Engineer: The target is a DUF4142 domain-containing protein from Legionella: MQNFIKFSLLSSAIIFSSACSMNSTDYLENSTPVPMTAAQKTTDGKIIAGLIALNQNEIAAGQLAETKAVNPSVRNFGQMMVREHGANLSTTETVAQRTGITPINGPVAQTLKYKGRMELAKLKRLNGPAFDKAYIAAMVKGHAEALKLIDNKLMQQAVNPMLRAHLERTRAHVSQHLQQAQAIQQSL

The starting nanobody, numbered sequentially along its chain, is: EVQLAESGGGLVEPGGSLRLSCAASGRTSGIFLTGWGRQAPGKQRELVATITRGGSTIYVDSVKGRFTISRDNAKNTVYLQMNSLKPEDTAVYYCNAYYFGRGGSIERSWGQGTQVTVSS

Folding the sequences together gives this model.
């Protein structure tokens, strides 16, 4: 009897703070159009393009790590980056489709694409343990910068409720990835 | 569950062309990332090209400008057009896909592979 009550209290706490889990995409199912000005659609369109660029960078770098990493934990992390950022990219595209907000290649997306190309070129020149260390360091730095970008700019500007929910979910995954990358970095 | 079947491999002279096909079957509606990897004798498998649901493509540098990944959603098929083939392209080519599985898990399937041999 008491064990059932204790499980109920735990379930209630989880339900209140995450009635959908942090991994849930339930926000995609409530796609009633929200009135937005042209300026608000432009702002959100620039945010969506930024998320697309961010995910594409992590997919490309993760694919490189799948091939080049020599440490098994680093290789597995690269596989996870492809898998999870690939899924997030697909969800980001679905957000654009369902909201009717067109991605717009603004300064955030342009900067992310440039940084991603430069980082990838640097990583391609490395091999062995030097690759492993550089890849994980890039993942720590990149995810920390992504968290700051989300918190200090994207979440402050985002208007559409579906995009905002997607940003919160993306932030949670980026934060988890950062913690995992930091743990691997300390073990190298 | 998603099953992948490759075709189009073969023997070709340097400078020749091949077109690989990857037909997906099963629960294909959840596929969000499809691509090609290859494994040469004595080497680790490397990713070659990827295409997203939105049509964005990623290539490794060694194939850029020579290989083109594309898809036909109506046929659930992804293609790899390989032009200007080099002996270094000799490998078993594997199709792979990431998809949302039962319960929303992220899963990955690989095909059985198709041999590409580039030699005189």
């Amino acid at each position: 009897m008491q064990n059932f009550i204790k499980f109920s209290l735990l379930s209630s706490a989880i339900i209140f703070s995450s009635a959908c889990s942090m991994n849930s995409t339930d926000y995609l199912e409530n796609s009633t159009p929200v009135p937005m000005t042209a300026a608000q659609k432009t702002t959100d369109g620039k945010i969506i393009a930024g998320l697309i660029a961010l995910n594409q960078n992590e997919i490309a770098a993760g694919q490189l790590a799948e091939t080049k990493a020599v440490n098994p934990s680093v290789r597995n992390f690269g596989q996870m980056m492809v898998r999870e950022h690939g899924a997030n990219l697909s969800t980001t595209e679905t957000v654009a489709q369902r909201t009717g907000i067109t991605p717009i290649n603004g300064p955030v997306a342009q900067t992310l694409k440039y940084k991603g190309r430069m980082e990838l070129a640097k990583l391609k020149r490395l091999n062995g343990p030097a690759f492993d260390k550089a890849y994980i360091a890039a993942m720590v730095k990149g995810h920390a910068e992504a968290l700051k970008l989300i918190d200090n700019k994207l979440m402050q500007q985002a208007v559409n409720p579906m995009l905002r929910a997607h940003l919160e979910r993306t932030r949670a995954h980026v934060s988890q990835h950062l913690q995992q990358a930091q743990a691997i970095q300390q073990s190298l | 569950e998603v099953q992948l079947a490759e075709s189009g491999g073969g023997l070709v002279e340097p400078g020749g062309s091949l077109r690989l096909s990857c037909a997906a079957s099963g629960r294909t509606s959840g596929i969000f990332l499809t691509g090609w990897g290859r494994q040469a004798p004595g080497k680790q498998r490397e990713l070659v090209a990827t295409i997203t649901r939105g049509g964005s493509t990623i290539y490794v540098d060694s194939v850029k400008g020579r290989f083109t990944i594309s898809r036909d959603n109506a046929k659930n098929t992804v293609y790899l057009q390989m032009n200007s083939l080099k002996p270094e392209d000799t490998a078993v080519y594997y199709c792979n896909a990431y998809y949302f599985g039962r319960g929303g898990s992220i899963e990955r399937s690989w095909g059985q592979g198709t041999q590409v041999t580039v030699s005189s």

Analyst: Every structure and outcome here is a model's prediction, not a measurement.

Engineer: Round one changes binder Phe32 to Val, Ser56 to Thr, Tyr98 to Glu and Phe100 to Leu. On the target, Phe32 contacts Gly86, Ala87 and Ser90; Ser56 hydrogen-bonds to Gln56; Tyr98 meets Val82 and Arg83; and Phe100 touches Ala87. What is the impact?

Analyst: Predicted binding strength falls sharply, leaving no reliable placement. Losing aromatic cover over a target helix may contribute, but no mutation is isolated.

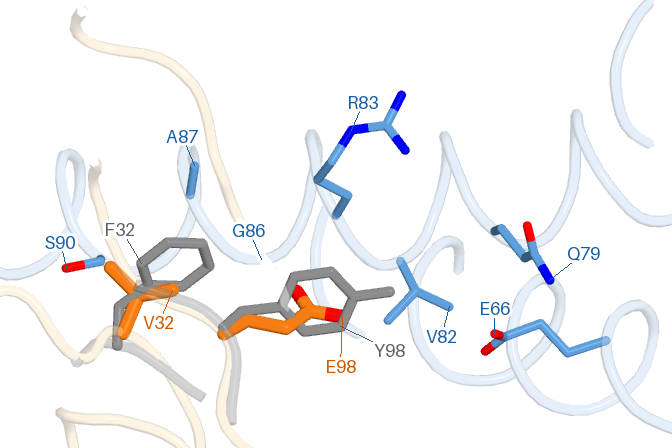
Phe32 to Val and Tyr98 to Glu, overlaid on the earlier pose near target Val82, Arg83 and Ala87, with old side chains gray, new ones orange and target residues blue. Dashes in these pictures mark polar contacts in a single prediction; some don't hold up in repeat predictions, and the text doesn't count them.

Engineer: Would I regret ordering Ile106 to Val? This CDR3 residue rests against target Arg83.

Analyst: Probably; predicted binding gets much worse, and the model cannot settle on a pose. Valine is one carbon smaller, which may leave too little contact in this setting.

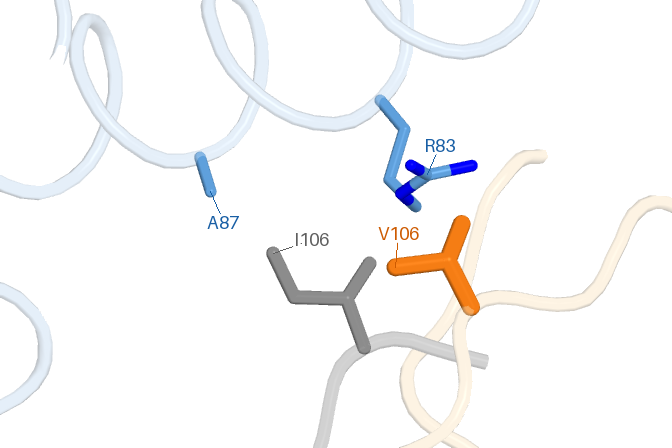
Ile106 to Val beside target Arg83 and Ala87.

Engineer: In CDR2, Thr52 lies against target Leu89. Does Thr52 to Leu undermine the baseline?

Analyst: No, it brings a large predicted gain and becomes the baseline. Leu52 reaches both Ile59 and Leu89 of the target, a greasy patch that plausibly suits leucine better than polar threonine. Binder Arg53 also gains hydrogen bonds to target Thr94 and the Ser90 backbone.

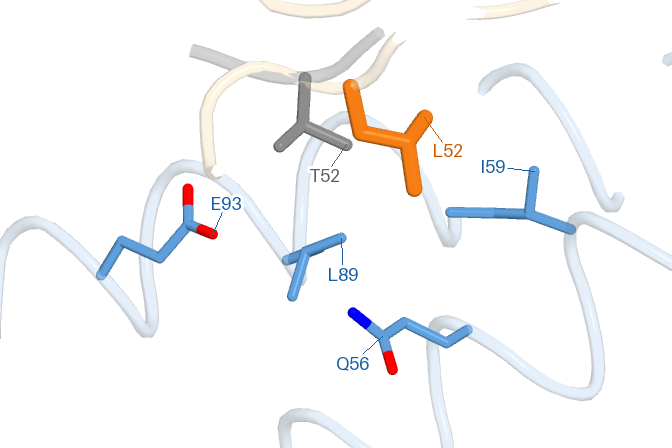
Thr52 to Leu among target Gln56, Ile59, Leu89 and Glu93.

Engineer: Ser105 in CDR3 has no lasting target contact. Does Ser105 to Thr raise, lower or preserve binding?

Analyst: It is predicted to preserve it. Threonine also stays clear of the target, so its extra methyl presumably has nothing to engage. We keep serine.

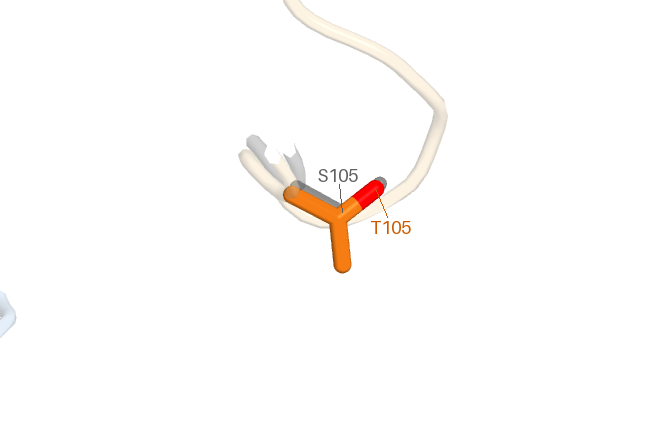
Ser105 to Thr, with no target residue close enough to show.

Engineer: Next come Leu33 to Val in CDR1, with Gly104 to Tyr, Ile106 to Val and Glu107 to Ser in CDR3. Leu33 grazes target Ile59 and Val82, Ile106 contacts target Arg83 and Ala87, and the others make no steady contact. What happens to binding?

Analyst: Predicted strength increases, and all four mutations enter the baseline. The pose shifts. Tyr104 nestles against target Thr25, Leu28, Thr91 and Thr94, hydrogen-bonding to Glu29 and Arg98. Val33 meets target Gln63, Val106 adds target Gly86, and Ser107 remains uninvolved.

Tyrosine's ring and hydroxyl seem suited to that partly polar surface, but the credit belongs to the group. Val106 fared badly alone earlier, so its effect apparently depends on its surroundings.

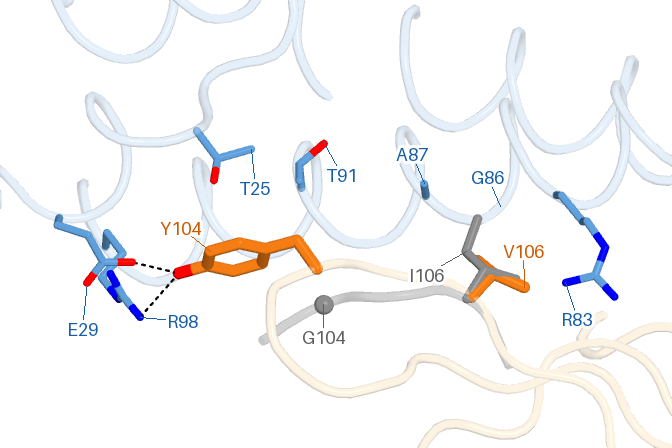
Gly104 to Tyr and Ile106 to Val, with the old binder overlaid on the new pose, near target Thr25, Glu29, Arg83 and Arg98.

Engineer: Arg53 in CDR2 now forms a salt bridge with target Glu93. Is Arg53 to Tyr an order I'd regret?

Analyst: Probably, as modelled binding is far weaker. Tyrosine leans on target Gln56 and Leu89, but that packing seems a poor substitute for pairing opposite charges.

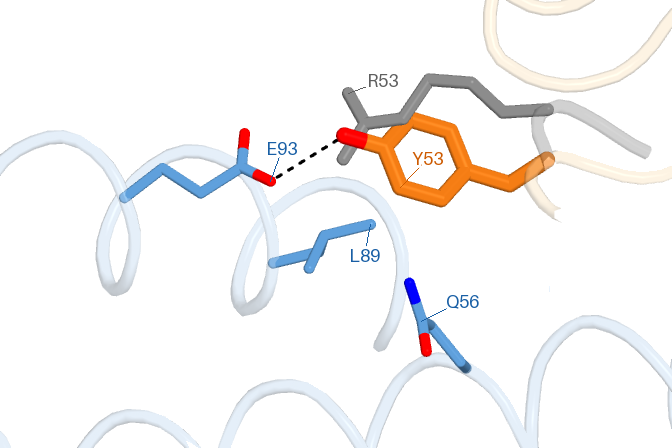
Arg53 to Tyr near target Gln56, Leu89 and Glu93.

Engineer: Consider Thr57 to Val, Phe100 to Ile, Tyr104 to Gln and Arg108 to Ser. On the target, Thr57's backbone bonds to Lys124, Phe100 covers Leu89 and Ser90, Tyr104 occupies its patch around Leu28, and Arg108 pairs with Glu66. Do these undermine the baseline?

Analyst: Yes, severely in the prediction, with no credible pose remaining. Losing the tyrosine ring or the salt bridge could explain it, but the effects cannot be separated.

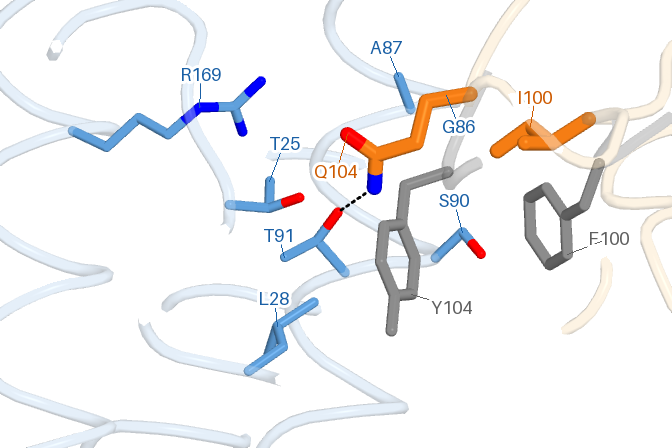
Tyr104 to Gln and Phe100 to Ile near target Thr25, Leu28, Ala87 and Ser90.

Engineer: Take Phe100 to Thr alone, replacing the ring against target Leu89 and Ser90. Is binding raised, lowered or preserved?

Analyst: Preserved, by prediction, and Phe100 stays. Threonine retains only the Ser90 contact, while binder Tyr104 loses its hydrogen bonds to target Glu29 and Arg98. Neither the ring at 100 nor those bonds appear essential here.

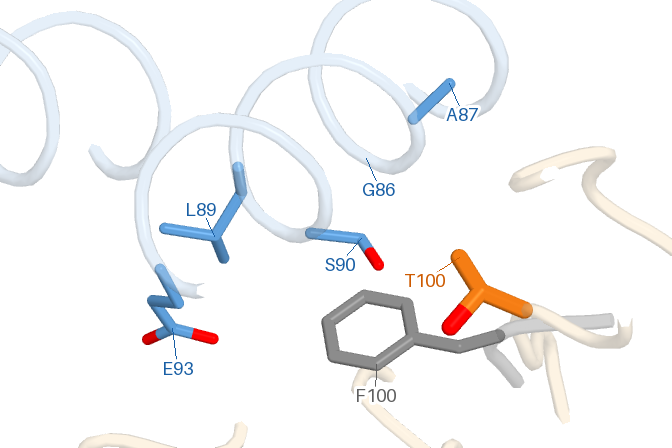
Phe100 to Thr beside target Ala87, Leu89 and Ser90.

Engineer: In the current pose, binder Leu52 sits against target Ala60. What is the impact of Leu52 to His?

Analyst: Expected binding strength drops steeply, and the nanobody's position becomes uncertain. A rigid, polar ring probably fits poorly here, consistent with leucine's earlier advantage over threonine.

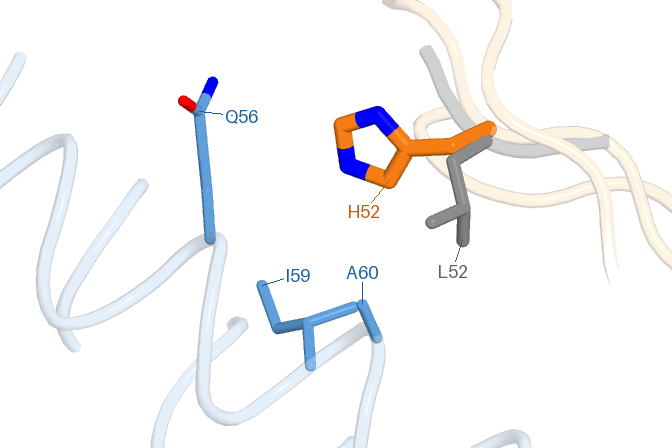
Leu52 to His, overlaid on the earlier pose near target Gln56, Ile59 and Ala60.

Engineer: Would I regret Thr57 to Leu, given that this CDR2 residue's backbone hydrogen-bonds to target Lys124?

Analyst: Not really; predicted binding is about the same. The bond persists, probably because it uses main-chain atoms that leucine also supplies. The baseline retains threonine.

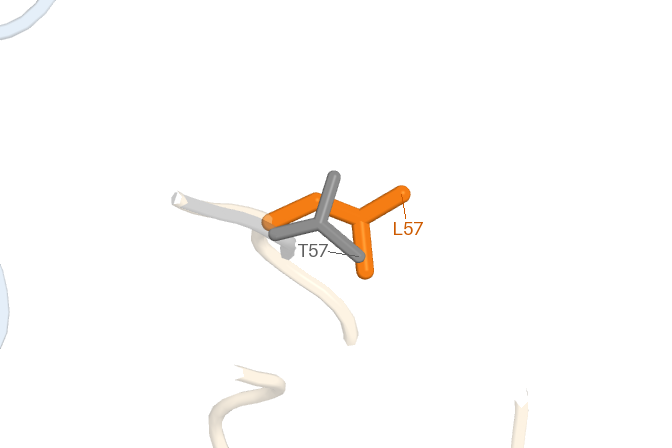
Thr57 to Leu, with no target residue near enough to draw.

Engineer: This round combines Ile58 to Tyr, Tyr98 to Glu, Phe100 to Leu and Tyr104 to Gln. On the target, Ile58 contacts Gln63 and Leu64, while Tyr98 bonds to Glu66 and rests on Val82 and Arg83. Phe100 covers Leu89 and Ser90, and Tyr104 holds the Leu28 patch. Is the baseline undermined?

Analyst: Yes, predicted binding is far poorer, without a dependable pose. Glutamate at 98 might repel target Glu66, and tyrosine at 58 might crowd the helix, but neither is tested alone.

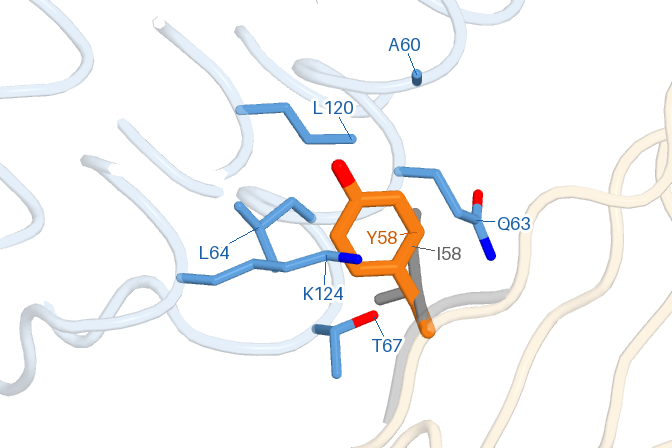
Ile58 to Tyr, overlaid on the earlier pose near target Gln63, Leu64 and Thr67.

Engineer: Binder Val33 touches target Gln63. Does Val33 to Ile raise, lower or preserve binding?

Analyst: It lowers predicted binding greatly. The pose moves, leaving Ile33 just brushing target Ile59, Val82 and Gly86. Binder Phe32, Leu47 and Leu52 lose target Ile59, Thr67 and Ala60 respectively, as some older contacts return. This resembles the arrangement with Leu33, suggesting that valine's smaller size permits the newer fit.

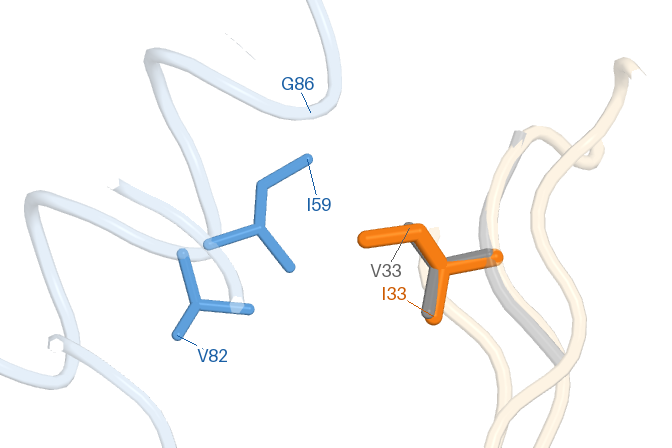
Val33 to Ile, with the old binder overlaid on the new pose, near target Ile59, Val82 and Gly86.

Engineer: What about Val33 to Leu, Leu52 to Thr, Tyr104 to Gly and Val106 to Ile? On the target, these currently meet Gln63, Ala60, the Leu28 patch, and Arg83, Gly86 and Ala87, respectively.

Analyst: Computed binding strength decreases greatly, and the pose shifts. Thr52 hydrogen-bonds to target Glu93, but Leu33 makes only glancing contact, Gly104 has no steady partner, and Ile106 keeps just target Arg83. Restoring these starting residues likely gives up too much packing, though their shares are unknown.

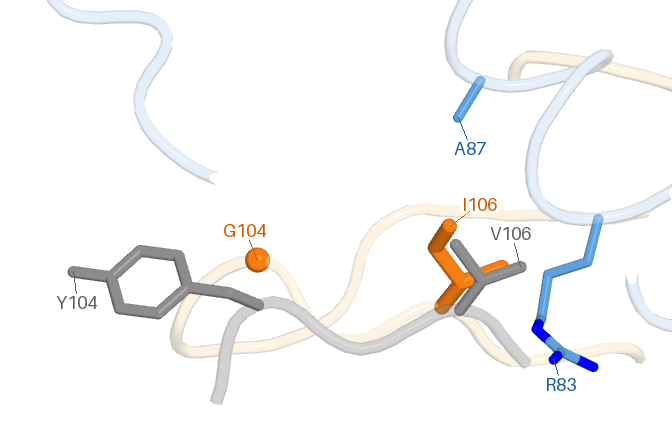
Tyr104 to Gly and Val106 to Ile, with the old binder overlaid on the new pose, near target Arg83 and Ala87.

Engineer: Arg108 in CDR3 makes a salt bridge to target Glu66. Would I regret Arg108 to Tyr?

Analyst: Probably; predicted binding is much worse, and no convincing pose emerges. Tyrosine cannot supply the positive charge, which suggests this pairing helps hold the nanobody in place.

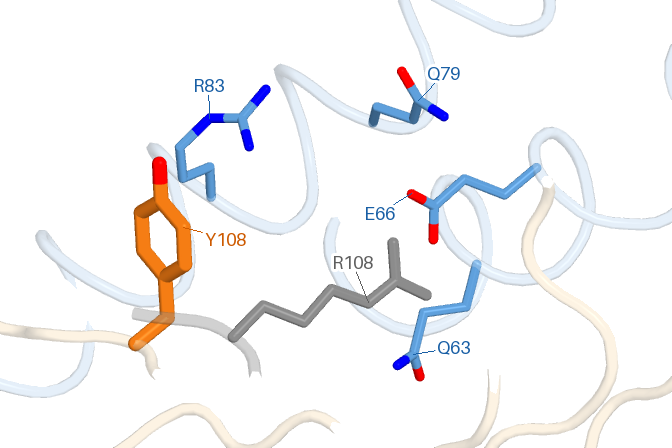
Arg108 to Tyr near target Gln63, Glu66, Gln79 and Arg83.

Engineer: Does Arg53 to Asn, at the binder's salt bridge to target Glu93, undermine the baseline?

Analyst: Yes, predicted binding weakens, though less than with tyrosine. Asparagine makes no lasting contact, and binder Phe100 loses target Leu89. Both replacements point to the value of arginine's charge and reach.

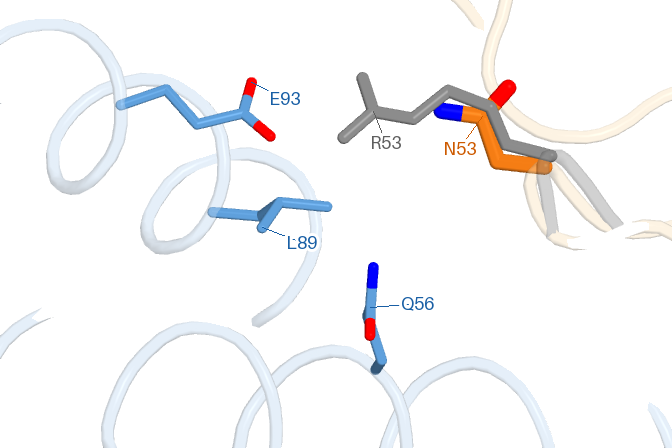
Arg53 to Asn near target Gln56, Leu89 and Glu93.

Engineer: Which design comes out best overall?

Analyst: The round-five baseline, carrying Leu33 to Val, Thr52 to Leu, Gly104 to Tyr, Ile106 to Val and Glu107 to Ser. It has a confidently modelled interface and is predicted to bind far better than the start: EVQLAESGGGLVEPGGSLRLSCAASGRTSGIFVTGWGRQAPGKQRELVATILRGGSTIYVDSVKGRFTISRDNAKNTVYLQMNSLKPEDTAVYYCNAYYFGRGYSVSRSWGQGTQVTVSS

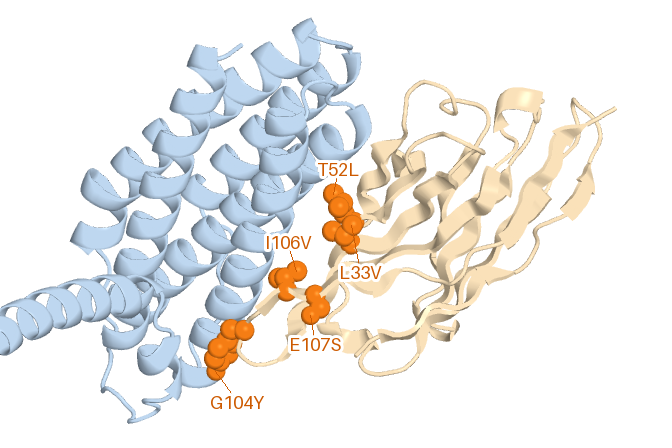
The final complex, with the target pale blue, the binder pale orange and side chains that differ from the start as orange spheres.

Engineer: So what does this target want from a binder?

Analyst: The predictions favor nonpolar packing across its helices, supported by charge pairs. On the binder, that means leucine at 52 near target Ala60, compact valine at 33 against target Gln63, and arginines at 53 and 108 facing target Glu93 and Glu66.

They also favor keeping binder Ile58, Tyr98, Tyr104 and Val106 in this pose, though that support comes from contacts and combined mutations. Binder positions 57, 100 and 105 each tolerate the single substitution tried, without a gain. The changes to avoid are polar residues at 52, extra bulk at 33, and loss of either arginine's charge.